The target is pre-mRNA-splicing factor 38 from green plants (Viridiplantae).

Target sequence: MEIYGSNTTYNLENVLRQNILGSDYYRQTCTSLNNWSDIVDEIYENVDHVEPWMSGNARGASSAFCLLHRLFTLKLNPKQIKDMLDHRDSPYIRAVGFLYLRYVADPKTLWSWCALYVKDQEMFAPSGPEQKEVTMGDYVRDLLLSQVGCS

Starting nanobody sequence: QVQLQESGGGLVQAGGSLRLSCTTSGFTFGAYVISWFRQAPGEEREFVGEIRTIDDITRYADSVKGRFTISRDNAKNTFYLQMNSLKTEDTAVYYCARYPGIFFGGFIPEVYGPWGQGTQVTVSS

Folding the sequences together gives this model.
Amino acid sequence: MEIYGSNTTYNLENVLRQNILGSDYYRQTCTSLNNWSDIVDEIYENVDHVEPWMSGNARGASSAFCLLHRLFTLKLNPKQIKDMLDHRDSPYIRAVGFLYLRYVADPKTLWSWCALYVKDQEMFAPSGPEQKEVTMGDYVRDLLLSQVGCS
Amino acid sequence: QVQLQESGGGLVQAGGSLRLSCTTSGFTFGAYVISWFRQAPGEEREFVGEIRTIDDITRYADSVKGRFTISRDNAKNTFYLQMNSLKTEDTAVYYCARYPGIFFGGFIPEVYGPWGQGTQVTVSS
Repeated sequence: MEIYGSNTTYNLENVLRQNILGSDYYRQTCTSLNNWSDIVDEIYENVDHVEPWMSGNARGASSAFCLLHRLFTLKLNPKQIKDMLDHRDSPYIRAVGFLYLRYVADPKTLWSWCALYVKDQEMFAPSGPEQKEVTMGDYVRDLLLSQVGCS
Repeated sequence: QVQLQESGGGLVQAGGSLRLSCTTSGFTFGAYVISWFRQAPGEEREFVGEIRTIDDITRYADSVKGRFTISRDNAKNTFYLQMNSLKTEDTAVYYCARYPGIFFGGFIPEVYGPWGQGTQVTVSS
């Protein structure tokens, strides 16, 4: 799938992107994940929220957004994207797939893919296990209404 | 453009309460986050808490959790920071700031803007 917008920044806000690239997690762990399957496995094992920044009192980019950046560098094909959106074992893999589309899909592609999921009833906590649960459908609808890109 | 103005600061005794206001003006599209930060003399700005306009979900720094509450009044374009059980350590200039979008802004002041001018809170023993 072609990257819409910038294929060097992936339309990430500049401060967030710099914190991803400078983090030890990205530089050591994410760069060692050489394919889509290894990245998806890492999301399954280690991602419990999909906010851009670490939770609690910690500073820095989240593991979810570090892994998302790694996925951008692989330039996923449509089958890889669809397998993430329809993943049966982790809503966080699904959420990262929707984030991928939100950041780099052209507007027609974004709407055509995401419109299929706006009534999806799977519950999860996008901000982490201590935070409010929402449906995947509401999460996707909120992404379609959001602004992404430059700060 | 969006502008922010804090008010409601003052002198209060330890154990007391104070409510700060952040009045927003100007035009904005879409969802955003209003965050409260504070800065004591010689210190960096410290995250206090924030509210997301998409769903009114709030979160707080551990140092204020259970004592401070953020709310809003859409009719007045105003956000509130209710501060209870105040301690001398809460003495600071309090700022509100905007973060665009539906995500929490984190603890990094650089990603926020615009900022208000600040309001002084002084907690005496």

All structures and binding effects described here are computed, and none has been measured.

The first trial makes I102V and G105H in the binder's CDR3 loop (numbering is sequential along each chain). I102 rests against target D142, L143 and S146, while G105 grazes target W53. In this model, the pair appears to leave the binder far worse at binding. No reliable bound structure emerges, so neither mutation can be singled out. The starting design remains the baseline, the best design so far.

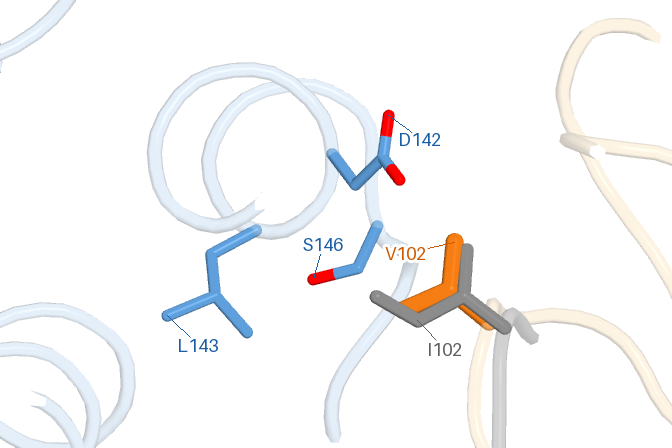
I102V beside target D142, L143 and S146, with the old side chain gray, the new one orange and target residues blue. These views use one predicted model apiece and draw its polar contacts as dashes; the discussion ignores those that don't recur across predictions.

The next trial combines F107G and V111L in CDR3. F107 lies against target G56, N57 and R59, and V111 against target V15 and W53. The computed result is much weaker binding, so the baseline stays. The binder cannot be placed with confidence, leaving no contacts to explain the loss.

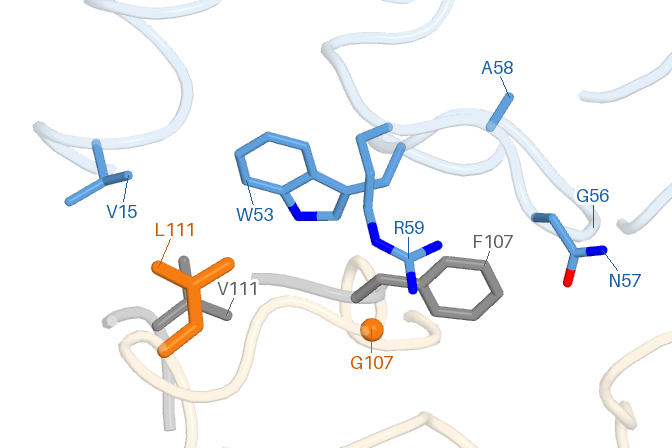
V111L and F107G with target V15, W53 and G56 through R59.

In CDR2, I57S replaces an isoleucine that leans on target K132. Should the binder carry it, its predicted affinity will rise sharply. Serine only brushes K132, but binder D55 now packs against that lysine and forms a salt bridge with it, and binder T58 gains a backbone hydrogen bond to target Q131. Removing the bulky side chain probably lets these polar neighbors reach the target loop. I57S joins the baseline.

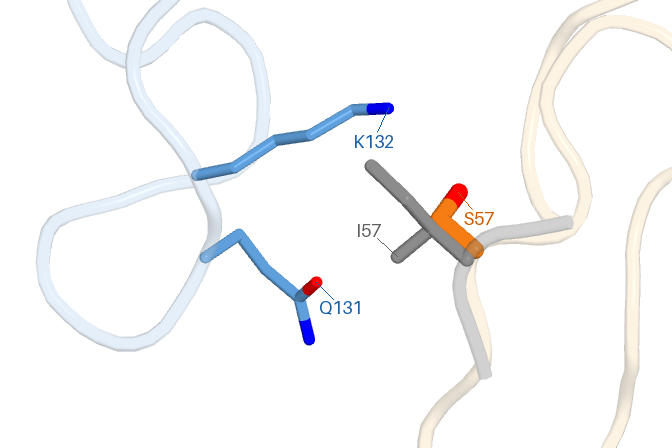
I57S beside target Q131 and K132.

F107G returns, now paired with G113D. F107 covers the target loop from G56 to R59, while G113 has no lasting target contact. Were the binder to take on both, the expected result would be an improvement in binding. G107 just reaches target R59, and D113 finds no steady partner, so the contacts do not explain the gain. The aromatic ring seems dispensable in this setting, though neither mutation can claim the credit alone. Both are carried forward.

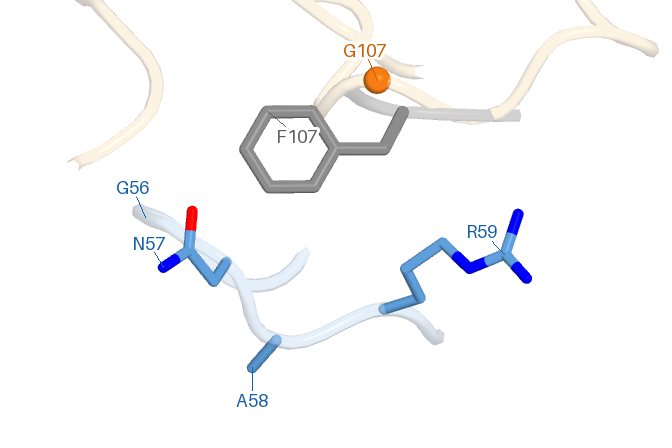
F107G beside target G56, N57, A58 and R59.

G105F puts a large ring on the binder glycine that skims target W53. In this model, it appears to make the binder much worse at binding, and it is dropped. No dependable pose is found. Glycine takes little room and permits unusual backbone angles, and CDR3 may need either property here.

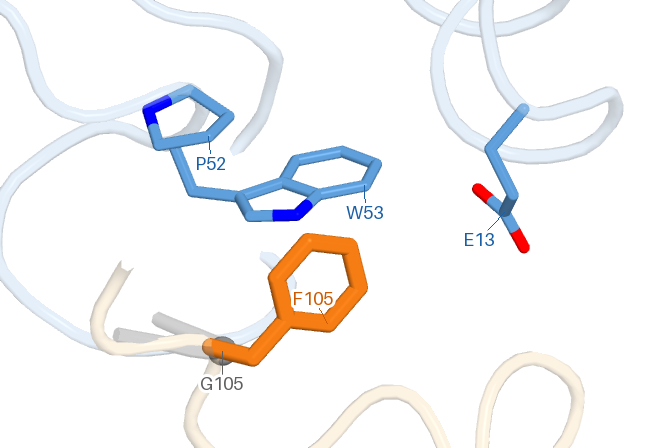
G105F with target E13, P52 and W53.

The next trial makes R59H and I102Y. Binder R59 lightly touches target S55, G56 and Q131, and I102 sits against target D142, L143 and S146. Binding is computed to be far weaker, and the baseline stands. H59 keeps only a faint contact with Q131, Y102 retains D142 and S146 but loses L143, and binder D55 stops packing on target K132. Tyrosine may fit the nonpolar L143 less well than isoleucine does, although R59H could also contribute.

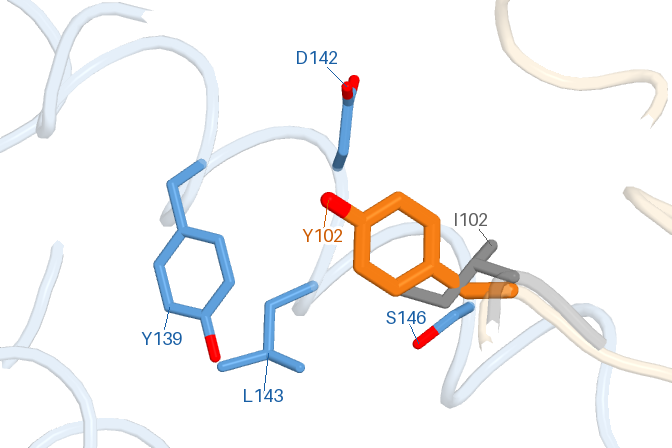
I102Y with target Y139, D142, L143 and S146.

V111L is now tried alone, changing the valine that meets target V15 and W53. With this mutation, the binder's affinity is predicted to fall. Leucine keeps both partners, but binder I108 loses its packing against target R59. The differently branched side chain may nudge the surrounding loop, so even a conservative swap can cost a contact elsewhere. Valine stays.

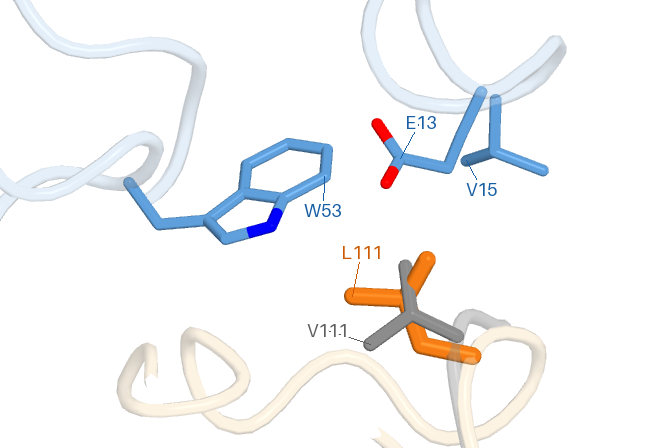
V111L beside target E13, V15 and W53.

T58L and F104M alter two binder residues involved in backbone hydrogen bonds, T58 with target Q131 and F104 with target E51. F104 also presses against target E51 and S127. Were the binder to adopt both, the modelled result would be a large loss of binding. L58 loses its hydrogen bond, while M104 keeps its E51 contacts but leaves S127. Binder D55 gains a backbone hydrogen bond to target K132, and binder F103 reaches target L143, but these gains apparently do not compensate. Neither mutation is kept.

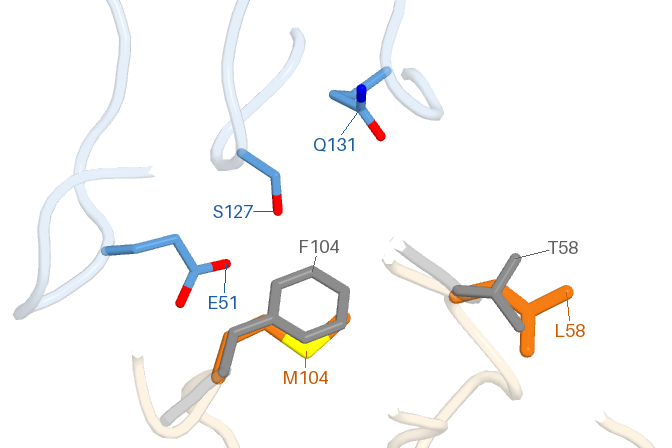
F104M and T58L with target E51, S127 and Q131.

F103W and G105E come next. In the baseline, F103 nestles against target E51, P52 and F65, and G105 lies at the edge of target W53. The model suggests a binder far worse at binding, so both are set aside. With no trustworthy structure, the cause is uncertain. Both mutations add bulk, and losing the glycine may be enough, as it is in G105F.

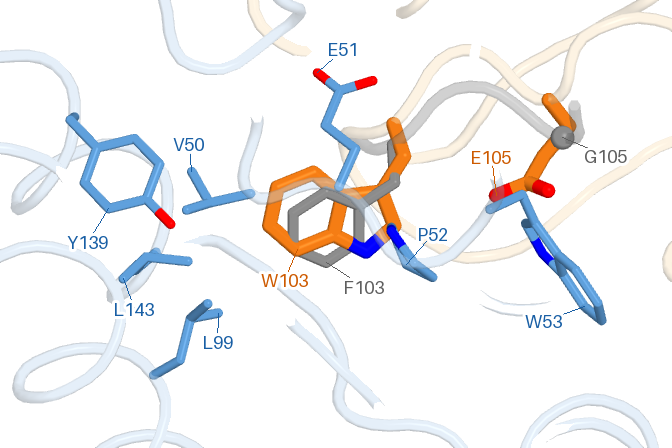
F103W and G105E with target V50 through W53, L99, Y139 and L143.

V111H places a polar ring where the binder's valine contacts target V15 and W53. The calculation gives much weaker binding. Histidine keeps W53 but loses V15. Elsewhere, binder I108 comes off W53, binder D55 no longer packs on target K132, and binder T58 loses its bond to target Q131. Histidine probably suits this hydrophobic patch poorly and shifts the wider interface. The baseline is unchanged.

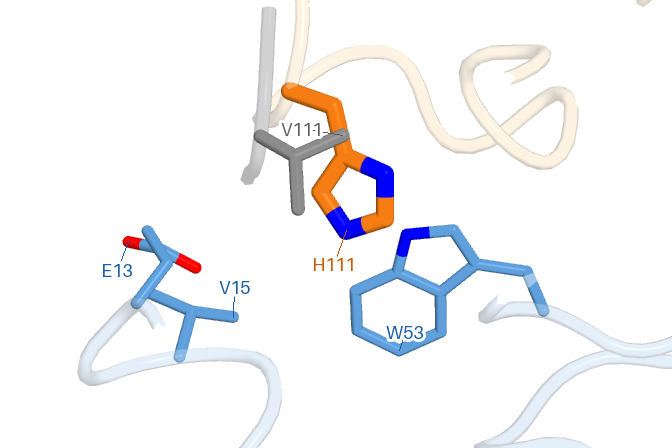
V111H beside target E13, V15 and W53.

Another trial pairs D55L with I102L. D55 holds the salt bridge to target K132, and I102 contacts target D142, L143 and S146. Should the binder carry both, its predicted affinity will drop steeply. No convincing complex results, and the pair is discarded. Leucine cannot form a salt bridge at 55 and changes the branching at 102, but these effects cannot be separated.

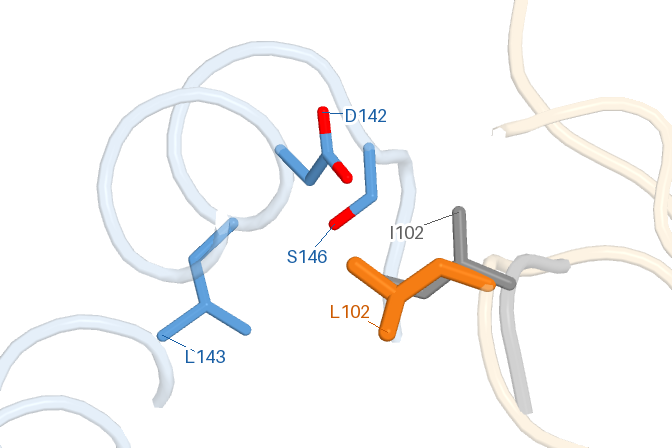
I102L beside target D142, L143 and S146.

R52S and I54F both fall in CDR2. R52 makes a salt bridge with target E51 and a hydrogen bond to target S127, while I54 rests on target D142. Were the binder to take them on, a large loss of binding would be expected. The pose is too uncertain to read, though lost charge pairing and crowding by the new ring are both plausible causes. The baseline stays.

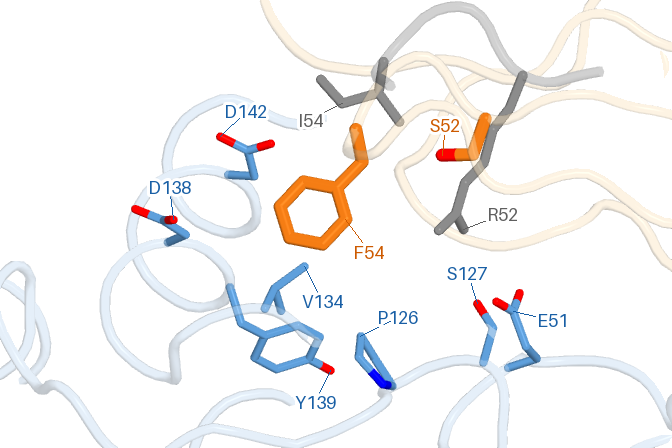
I54F and R52S with nearby target residues, including E51, S127 and D142.

R52E reverses the charge facing target E51, and the accompanying F103M replaces the ring lying on target E51, P52 and F65. In this model, the two appear to leave binding far poorer, and neither is retained. Again there is no reliable pose. Repulsion between the two glutamates is a reasonable guess, but the missing ring may matter too.

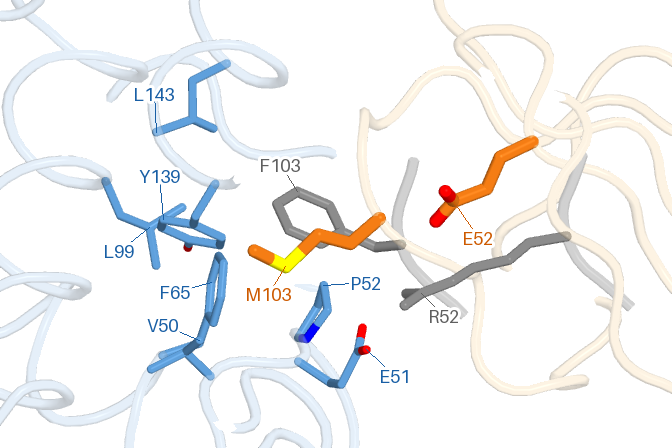
F103M and R52E with nearby target residues, including E51, P52, F65 and L99.

S57G removes a binder side chain that, in the baseline, only grazes target Q131. Computed binding is essentially unaltered. Glycine keeps the same faint touch, and binder E110 gains a contact with target V15. This suggests that serine's advantage over isoleucine comes from its small size more than its hydroxyl. The baseline keeps S57.

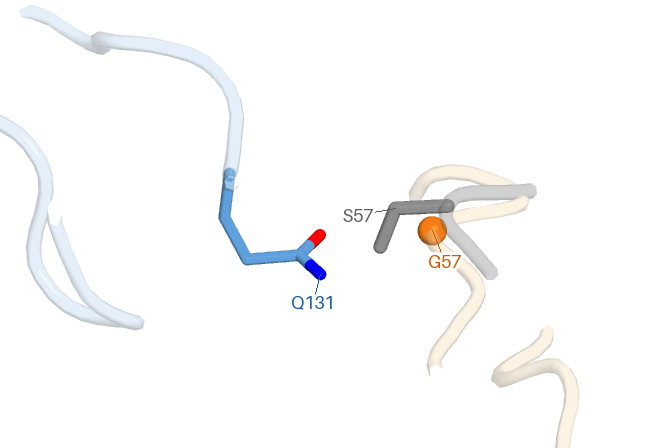
S57G beside target Q131.

R52K and D55Y change two salt-bridging binder residues. R52 pairs with target E51 and also bonds to target S127, and D55 pairs with target K132. Should the binder carry both, its affinity is predicted to rise. Lysine preserves both of arginine's interactions. Y55 gives up the salt bridge but packs against target K132 and V134 and hydrogen-bonds to target D142. Binder R59 also gains a hydrogen bond to the backbone of target G56, while binder F104 leaves S127. Tyrosine's broad ring and hydroxyl may outweigh the lost charge pair, though neither mutation is tested alone. Both enter the baseline.

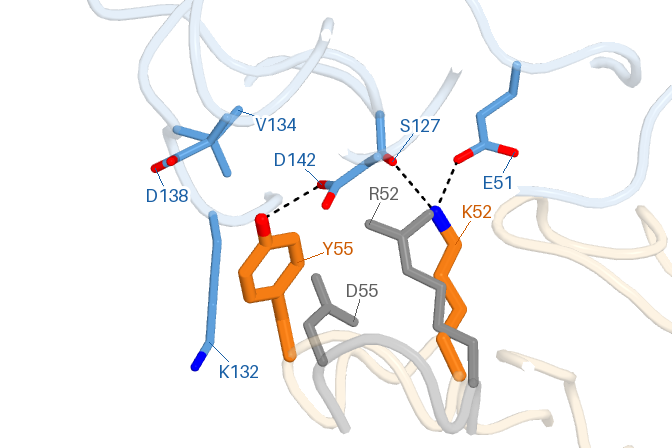
D55Y and R52K with target E51, S127, K132, V134, D138 and D142.

R59N and V111M replace the binder arginine bonded to target G56 and the valine on target V15 and W53. Were the binder to take on both, the predicted result would be about the same binding. N59 loses the hydrogen bond, and binder I108 comes away from target R59. However, M111 keeps both partners and adds target E13, binder F103 reaches target L143, and binder G105 forms a backbone hydrogen bond to W53. Gains and losses may cancel, with flexible methionine perhaps fitting more easily than leucine. The baseline holds.

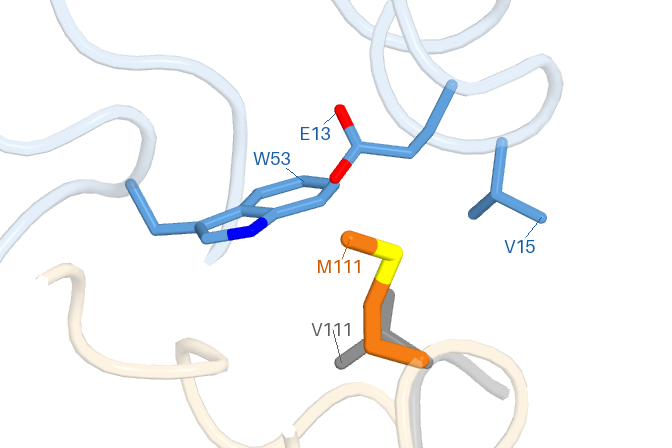
V111M beside target E13, V15 and W53.

The best design overall carries R52K, D55Y, I57S, F107G and G113D, and is predicted to bind far better than the start.

Its sequence: QVQLQESGGGLVQAGGSLRLSCTTSGFTFGAYVISWFRQAPGEEREFVGEIKTIYDSTRYADSVKGRFTISRDNAKNTFYLQMNSLKTEDTAVYYCARYPGIFFGGGIPEVYDPWGQGTQVTVSS

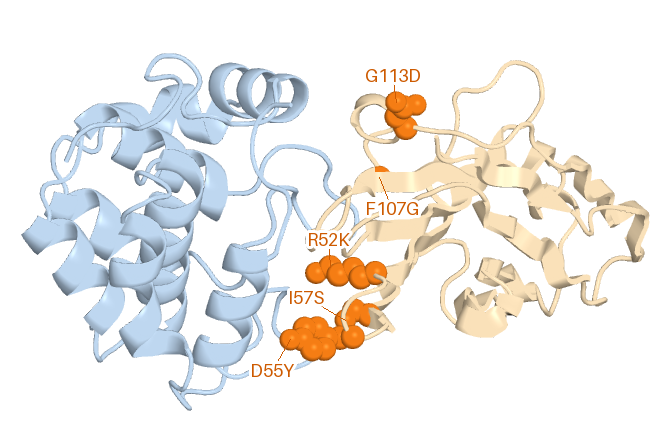
The final complex, with the target pale blue, the binder pale orange and side chains that differ from the start as orange spheres.

For this target, the predictions favor a CDR2 with a positive side chain at 52 facing target E51, and a small residue at 57. Alongside K52, they favor tyrosine at 55 to span target K132, V134 and D142. Binder I54 rests on D142, while binder T58, R59 and framework D62 hydrogen-bond to target Q131, G56 and N57, respectively.

In CDR3, they favor keeping the hydrophobic contacts: I102 on target L143, F103 among target P52, F65 and L99, and I108 and V111 on target W53, with F104 against target E51. Binder position 105 does best as glycine, and 107 needs no ring. Valine suits 111, and methionine appears tolerable with R59N. The clearest things to avoid are isoleucine at 57, bulk at 105, and leucine or histidine at 111. Removing the positive charge at 52 or replacing I54, T58, I102, F103 or F104 also looks unfavorable, though that evidence comes only from paired mutations.